Sequential single edits to an antibody Fv against a DUF424 family protein

The target was a DUF424 family protein from Archaea.

Target sequence: MQKEKFIAWLKQFSHPVGHTIAACDLPLLGRTLTLNSNGKEISVNAGFYGGKKVTKDELIFHLKRGDFLNLIGQEVVTTAEEIGAAHKESKVFLSSENDEEVPHVQVYKMKI

Starting Fv, heavy chain (HC) then light chain (LC), each numbered sequentially from its first residue: VH: EVQLVESGGGLVKPGGSLKLSCAASGFTFSKNIMSWVRQTPEKRLEWVATIINDDSNKYYPDSVKGRFTISRDNAKNSLYLQMSSLRSEDTAMYYCARAEMTFGGMFLFEYWGQGTSVTVSS VL: EIVLTQSPALMAASPGEKVTITCSVSLSISTNGLFWYQQKSETSPKPWIYGTSNLVSGVPVRFSGSGSGTSYSLTISSMEAEDAATYYCQQFQSSPITFGGGTKLEIK

Folding the sequences together gives this model.
Amino acid sequence: MQKEKFIAWLKQFSHPVGHTIAACDLPLLGRTLTLNSNGKEISVNAGFYGGKKVTKDELIFHLKRGDFLNLIGQEVVTTAEEIGAAHKESKVFLSSENDEEVPHVQVYKMKI
Amino acid sequence: EVQLVESGGGLVKPGGSLKLSCAASGFTFSKNIMSWVRQTPEKRLEWVATIINDDSNKYYPDSVKGRFTISRDNAKNSLYLQMSSLRSEDTAMYYCARAEMTFGGMFLFEYWGQGTSVTVSS
Amino acid sequence: EIVLTQSPALMAASPGEKVTITCSVSLSISTNGLFWYQQKSETSPKPWIYGTSNLVSGVPVRFSGSGSGTSYSLTISSMEAEDAATYYCQQFQSSPITFGGGTKLEIK
């Protein structure tokens, strides 16, 4: 029997036009990254992403139910792509101080 | 470069109707949340309407609900506001705005047009 | 509906002075749901601060934002002539979306 591992930080927001899921890979919380397209520094803000730690199954549950997704990191972005919640062509890339490439995606879900 | 250009404002009597337009360019219009925000002569900012992606996801404050209809034509990259039963308190500069999900935040009105003026007067 | 009350409505500051503008919120909101805009005469508002404390790209570092619950502020550490404008707070946490009444900041 395999123990479930936490893979991400996740926070939920209810607002006038829906429900936003903000999630990031565990190591990314509190870090500053640079958007590749324009050099802008982006903080992985604990106030936005730093809700609770979630397993992959918990992440998937929230990704399926959110109206808007704001995701940063290889684990959370790949999971969203695997379940069809995000398209691969929608992501942009951030860089760490070590030139590590970090994917980021914002998803506005289509209603059926 | 993102551009939003409003048109269709003018003078109208109370109880009248107007349709505002916003021509959008420089982004994939159909995939973006669009809003109307107005600024009164007293310089107060008031949210008027939001449309997410199509006709099923429209949001209004009670002050305009039932009188105003937001719509979009994605083929024409155009946003609309149909206003009816206009009142003197609807007098304002009407801005087309793109609501943006910011990195690390939720939504803000990041891009605004120059506005189109609506005056409701007897 | 959530009412945002800004104070002061009008103020002036000399170059180099510290400026603090406040936004009082009628119900407690999340810090992620509070935003600031700058508007200069004859122009549309510009996004300035998002999520209480995050500067929009291009905003000078002399600006900062803080707060929680029902009390928020925008601070300019050292006033410059170009900072003369009207500043609006805005909440995006609850319908309807609402703005503060504005603070007009003038240069002395």
């Amino acid at each position: 029997m395999q123990k479930e591992k936490f893979i991400a930080w996740l926070k939920q927001f209810s607002h006038p036009v829906g429900h936003t899921i903000a999630a990031c890979d565990l190591p990314l919380l509190g870090r500053t990254l640079t958007l590749n397209s324009n050099g802008k520094e982006i903080s992985v803000n604990a106030g936005f992403y730093g809700g609770k730690k979630v397993t992959k199954d918990e992440l998937i549950f929230h990704l399926k139910r959110g109206d808007f997704l704001n995701l940063i990191g290889q684990e959370v972005v790949t999971t969203a792509e695997e379940i069809g919640a995000a398209h691969k062509e929608s992501k942009v890339f951030l860089s760490s101080e070590n030139d590590e490439e970090v994917p980021h995606v914002q998803v506005y879900k289509m209603k059926i | 470069e993102v551009q939003l250009v409003e048109s269709g404002g003018g003078l109208v009597k109370p109880g009248g109707s107007l349709k505002l337009s916003c021509a959008a360019s420089g982004f994939t219009f159909s995939k973006n949340i669009m809003s109307w925000v107005r600024q009164t002569p007293e310089k107060r900012l008031e949210w008027v309407a939001t449309i997410i992606n199509d006709d099923s996801n429209k949001y209004y404050p009670d002050s305009v609900k039932g009188r105003f209809t937001i719509s979009r034509d994605n083929a024409k990259n155009s946003l609309y506001l149909q206003m009816s039963s206009l009142r003197s308190e609807d007098t304002a500069m009407y801005y087309c705005a793109r609501a943006e999900m910011t990195f690390g935040g939720m939504f803000l009105f990041e891009y605004w047009g120059q506005g189109t003026s609506v005056t409701v007067s007897s | 509906e959530i009412v945002l009350t800004q104070s002061p409505a009008l103020m002036a500051a000399s170059p180099g002075e510290k400026v603090t503008i406040t936004c009082s919120v009628s119900l407690s909101i999340s810090t992620n749901g509070l935003f600031w805009y700058q508007q200069k005469s004859e122009t549309s508002p510009k996004p300035w601060i998002y999520g209480t404390s995050n500067l929009v790209s291009g905003v000078p570092v002399r600006f900062s934002g803080s707060g929680s619950g029902t009390s928020y502020s925008l601070t300019i550490s050292s006033m410059e002539a170009e900072d003369a404008a009207t500043y609006y707070c805005q909440q995006f946490q609850s319908s309807p979306i609402t703005f503060g009444g504005g603070t007009k900041l003038e240069i002395k």

The complexes and every effect on binding reported here were computed with a structure prediction model, and nothing was measured.

1. The first mutant carried LC Q93N, in CDR-L3. In the starting design, Q93 lay at the edge of the contact area, making only slight contact with S14, H15 and P16 of the target. The edit left predicted binding essentially unchanged, and the starting design remained the incumbent. N93 kept the same light contacts with the same three residues. Asparagine has the same amide group on a shorter side chain, so a small change at a marginal position probably had little to act on.

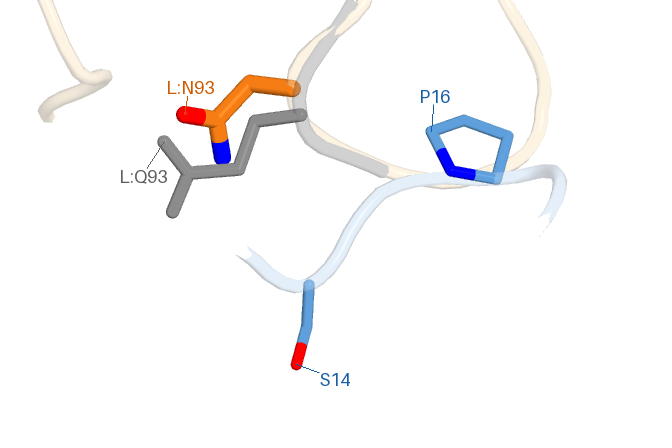
Close-up of LC Q93N with target residues S14 and P16 (old side chain gray, new one orange, target residues blue). Each close-up shows one of several predicted models, with close polar atoms joined by dashes; the description keeps to bonds found in a majority of the models.

2. HC M106L altered CDR-H3, where M106 rested against F13, an aromatic residue on one of the target's strands. The modelled interaction got stronger, and the mutant became the new incumbent, so L106 was carried forward. L106 held the contact with F13 and added one with the target's H15. Both side chains are hydrophobic, but leucine is branched and more compact than the long, flexible methionine, which may have suited this patch better.

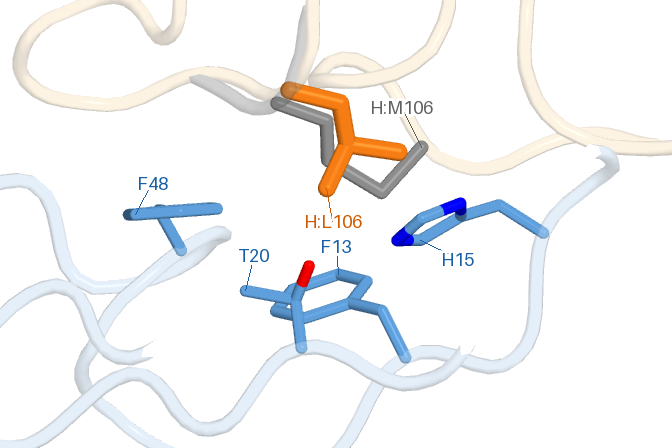
Close-up of HC M106L with target residues F13, H15, T20 and F48.

3. LC F92K replaced an aromatic residue of CDR-L3. F92 had been in close contact with H15, P16 and V17, where a target strand runs into a loop. This edit was predicted to diminish binding, and the incumbent was kept. K92 retained only weak contact with H15 and P16, and none with V17. A likely reason is that a charged, flexible lysine cannot replace the broad nonpolar surface that phenylalanine offered to proline and valine.

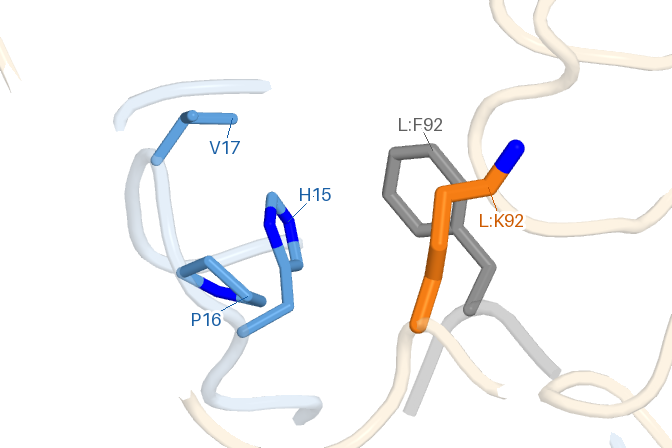
Close-up of LC F92K with target residues H15, P16 and V17.

4. HC N57E was made in CDR-H2, at a residue that had no steady contact with the target. Predicted binding stayed about level, and the incumbent stood. E57 came just within reach of the target's K111. Elsewhere, the side chain of HC D54 formed a hydrogen bond to the backbone of K111, and HC F103 exchanged a contact with L94 for one with L35, while HC I52 lost its contact with V17. Opposite charges at E57 and K111 could attract, but so loose an approach probably added little.

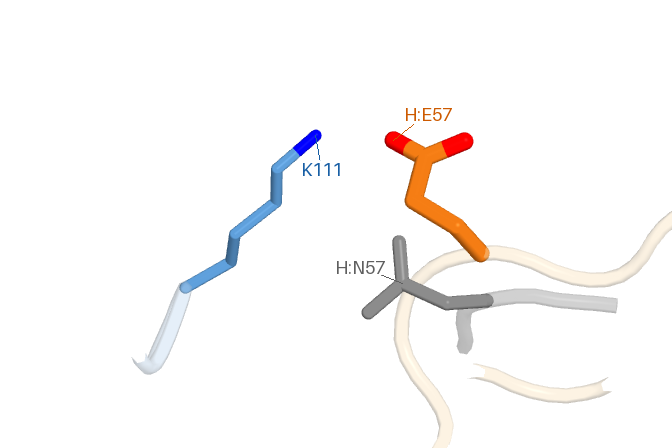
Close-up of HC N57E with target residue K111.

5. HC Y59S removed a large aromatic side chain from CDR-H2. Y59 had lain against V17, in a target loop. The mutant was predicted to bind about as well as the incumbent, which was retained. S59 made only a faint contact with P16. Around it, HC I33 gained contacts with V17 and M110, whereas HC T50 lost its contact with V17. The tyrosine's contact with V17 may therefore have contributed little to the modelled interaction.

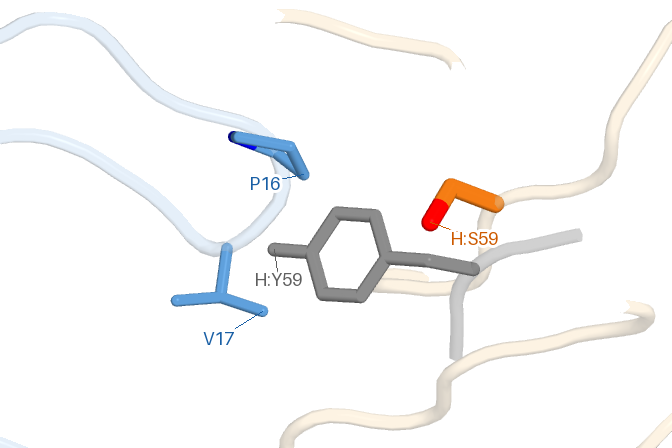
Close-up of HC Y59S with target residues P16 and V17.

6. LC I97T was made in CDR-L3, where I97 sat against the target's P16. The modelled interaction got weaker, and the edit was not carried forward. T97 still met P16, and LC Q93 gained a contact with F13. Across the interface, however, HC I33 lost Y108, HC M101 lost its packing against N70, and the backbone hydrogen bond from HC T102 to N70 disappeared. Threonine is more polar than isoleucine and so probably a poorer partner for proline, but the contacts do not show why the heavy chain was disturbed as well.

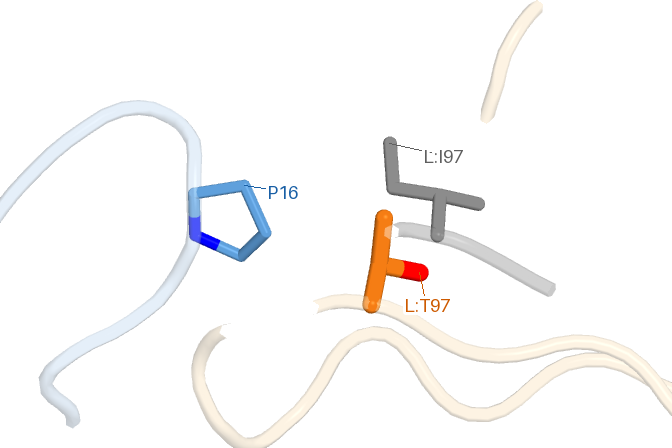
Close-up of LC I97T with target residue P16.

7. HC Y59Q returned to the CDR-H2 tyrosine that contacted V17, this time exchanging it for a longer polar side chain than serine. Again the predicted interaction was practically unaltered, and the incumbent stayed in place. Q59 gave up V17 for a slight contact with P16, and no other contact changed. As with serine, the loss of the aromatic ring carried no evident cost, which fits a position of small influence.

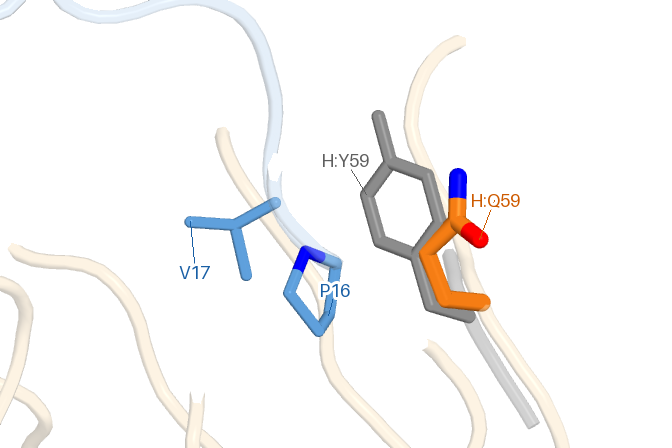
Close-up of HC Y59Q with target residues P16 and V17.

8. HC G104Y put a bulky aromatic side chain into CDR-H3, at a glycine that had only brushed N45 and F48 of the target. The edit was predicted to weaken binding, and the incumbent was kept. Y104 did make contacts of its own: it lay against N45 and F48, and its side chain hydrogen-bonded to the backbone of S43. HC F103 also gained a backbone hydrogen bond to N70. Against this, HC M101 lost its packing against N70 and its backbone hydrogen bond to Y108, and HC T102 lost its backbone hydrogen bond to N70. The tyrosine was probably too large for the loop to keep its earlier pairing with the target.

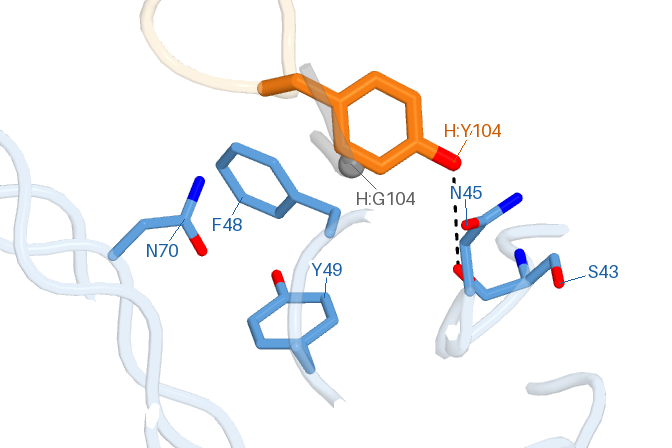
Close-up of HC G104Y with target residues S43, N45, F48, Y49 and N70.

9. HC Y59E tested a negative charge at the same CDR-H2 position, where Y59 still met V17. Predicted binding held steady, and the incumbent was unchanged. E59 made only light contact with P16. HC I33 gained V17, while HC N53 lost M110 and HC F103 lost L94. A small alcohol, an amide and an acid had now all been tolerated here, so the position appeared to be largely indifferent to side-chain size and charge.

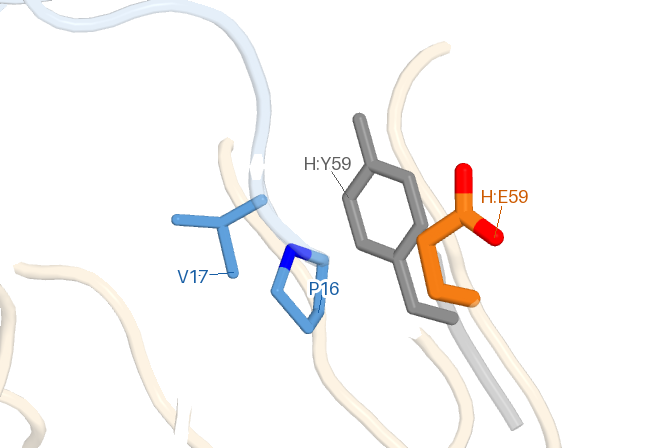
Close-up of HC Y59E with target residues P16 and V17.

10. HC F103I changed a buried contact of CDR-H3. In the incumbent, F103 was surrounded by I42, I72, L94 and H104 of the target. The edit was predicted to boost binding, and I103 joined L106 in the new incumbent. I103 kept I42 and H104, gained L35, and no longer reached I72 or L94. The neighboring G104 formed a backbone hydrogen bond to Y49. A smaller aliphatic side chain probably fitted this largely aliphatic site better than a phenyl ring did.

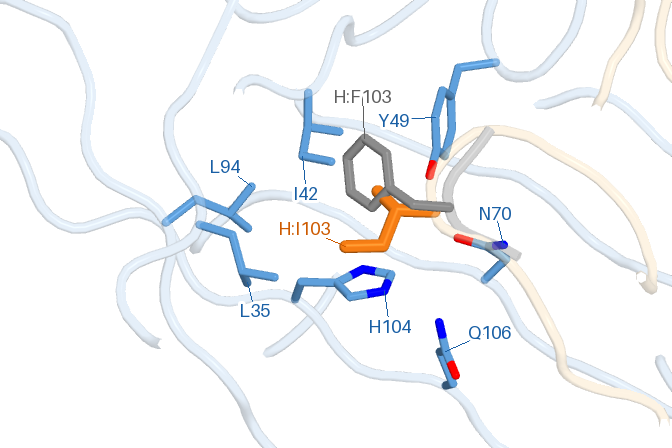
Close-up of HC F103I with target residues L35, I42, Y49, N70, L94, H104 and Q106.

11. LC N32A shortened a polar side chain in CDR-L1. N32 had contacted F13 and F48, and its side chain had hydrogen-bonded to the backbone of G47, in a target helix. The modelled interaction became stronger despite the loss of that bond, and A32 was carried forward. A32 stayed against both phenylalanines, while the side chain of LC S30 now hydrogen-bonded to the backbone of G47. HC N53 lost its contact with M110. A small nonpolar residue is likely to sit more comfortably between two aromatic rings than an amide.

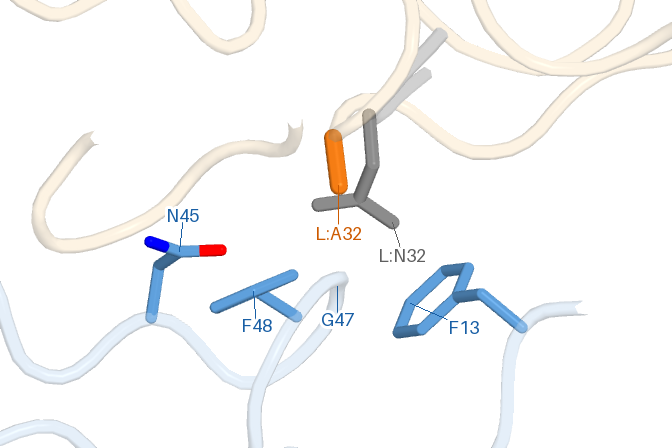
Close-up of LC N32A with target residues F13, N45, G47 and F48.

12. HC G104S placed a much smaller side chain than tyrosine at the CDR-H3 glycine, which in the incumbent made a backbone hydrogen bond to N45. There was no real change in predicted binding, and the incumbent remained. The side chain of S104 hydrogen-bonded to the backbone of S43, and its backbone bonded to Y49 instead of N45. Serine was probably small enough to be accommodated, but the extra hydrogen bond brought no visible benefit.

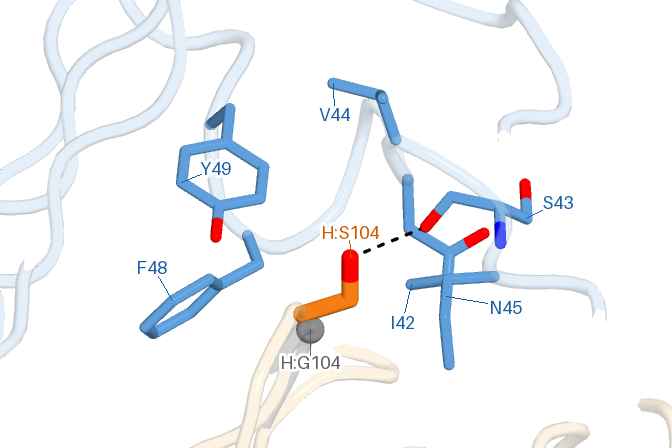
Close-up of HC G104S with target residues I42, S43, V44, N45, F48 and Y49.

13. HC I103L compared two aliphatic side chains of equal size in CDR-H3, where I103 contacted I42 and H104. The two were predicted to bind about equally well, so the incumbent kept its isoleucine. L103 held both contacts and added I72. The site seemed to accept either branched shape, presumably because both are similarly hydrophobic.

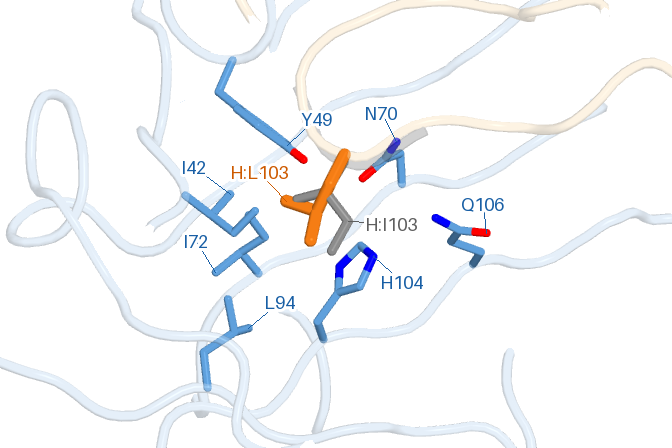
Close-up of HC I103L with target residues I42, Y49, N70, I72, L94, H104 and Q106.

14. HC T102A trimmed a CDR-H3 residue whose recorded link to the target was a hydrogen bond from its backbone to N70. This mutant was predicted to bind more strongly, and A102 entered the incumbent. The backbone bond to N70 survived, and HC G105 added another to the same residue. In exchange, HC L106 lost H15, and LC S30 lost its hydrogen bond to G47. Since the backbone made the contact, the threonine side chain was probably dispensable, though the contacts only partly account for the gain.

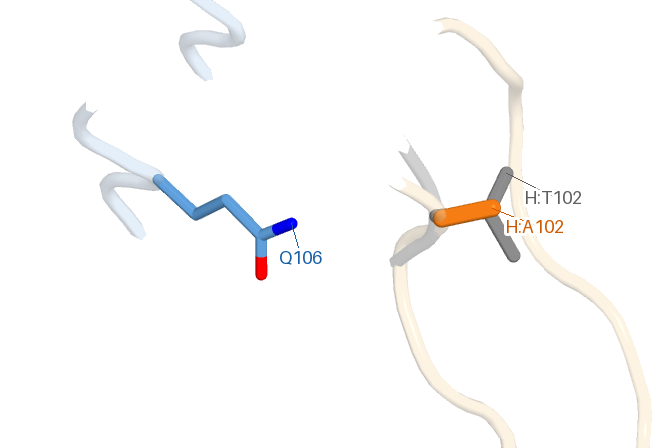
Close-up of HC T102A with target residue Q106.

15. LC Q93D put a negative charge at the CDR-L3 position where Q93 weakly touched S14, H15 and P16. The outcome was neutral, and the incumbent was retained. D93 made the same faint contacts. Neither the shorter amide tried earlier nor this acid shifted the prediction, consistent with a residue at the margin of the interface.

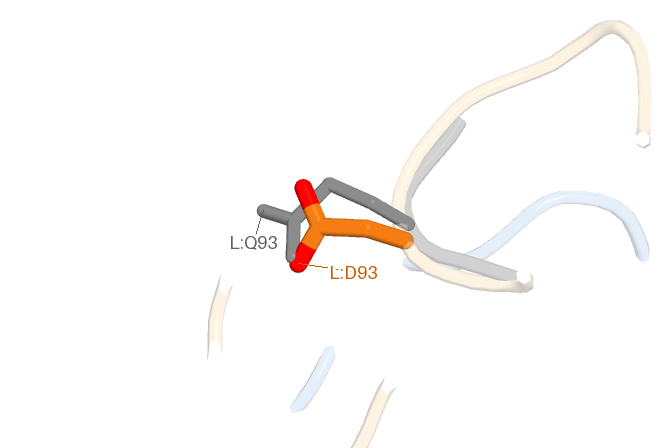
Close-up of LC Q93D, with no target residue near enough to be drawn.

16. HC E100N removed a negative charge near the start of CDR-H3, where E100 only skimmed the target's Y108. Predicted binding was much the same, and the incumbent was left as it was. N100 skimmed Y108 in turn. The charge was probably not engaged with the target, so losing it mattered little.

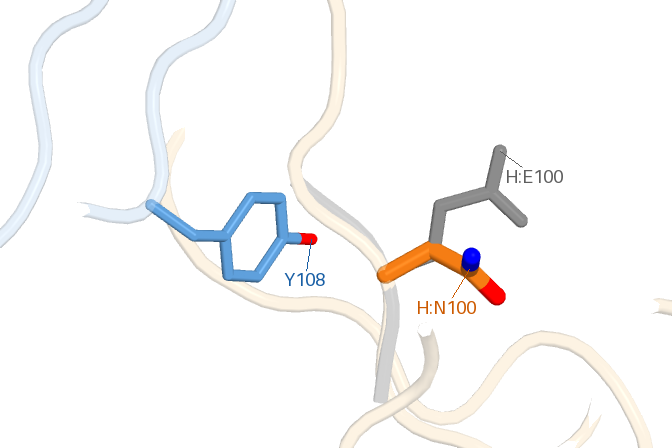
Close-up of HC E100N with target residue Y108.

17. HC L106P returned to the CDR-H3 leucine, which by now contacted F13, T20 and F48. The modelled interaction became far weaker, and the edit was rejected. P106 kept only F48. HC A102 gained a backbone hydrogen bond to Q106, but those from HC G104 to N45 and from LC L55 to K40 were lost, as was the contact between LC F92 and H15. Proline is nonpolar too, but its rigid ring restricts the backbone, which probably disturbed the loop as well as removing the leucine's contacts.

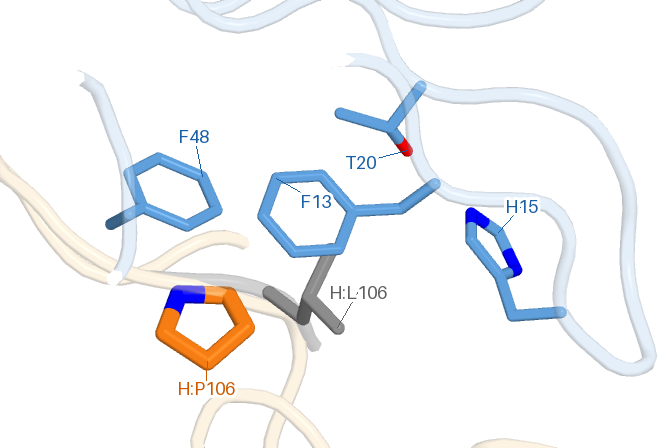
Close-up of HC L106P with target residues F13, H15, T20 and F48.

The last incumbent was the best design overall. It combined HC M106L, F103I and T102A with LC N32A, and its predicted binding was far better than that of the starting design.

Final Fv, HC then LC: VH: EVQLVESGGGLVKPGGSLKLSCAASGFTFSKNIMSWVRQTPEKRLEWVATIINDDSNKYYPDSVKGRFTISRDNAKNSLYLQMSSLRSEDTAMYYCARAEMAIGGLFLFEYWGQGTSVTVSS VL: EIVLTQSPALMAASPGEKVTITCSVSLSISTAGLFWYQQKSETSPKPWIYGTSNLVSGVPVRFSGSGSGTSYSLTISSMEAEDAATYYCQQFQSSPITFGGGTKLEIK

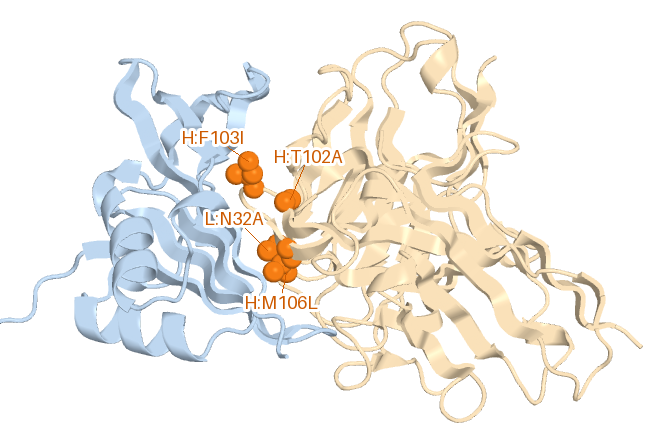
The whole final complex, with the target in pale blue, the binder in pale orange and the side chains that differ from the start as orange spheres.

Taken together, the predictions favor a binder that meets this target with a mostly hydrophobic CDR-H3. HC 106 should carry a flexible or branched hydrophobic side chain against F13 and its neighbors, with leucine preferred to methionine and proline avoided. HC 103 favors a branched aliphatic residue near I42 and H104; isoleucine and leucine were equivalent, and isoleucine surpassed phenylalanine. At HC 102, alanine was preferred to threonine, with the backbone supplying the bond to N70. HC 104 should stay small: glycine and serine were comparable, while tyrosine was unfavorable. In the light chain, position 32 favors a small nonpolar residue beside F13 and F48, position 92 an aromatic rather than a lysine near P16 and V17, and position 97 isoleucine rather than threonine against P16. HC 57, 59 and 100 and LC 93 tolerated every edit tried, so polar or charged changes there offer little predicted gain. HC I33, M101 and F107 lie against F68 and Y108 in the final model, and M101 also pairs with Q106 and Y108 through its backbone. None of the three was edited, so their importance is suggested only by their contacts.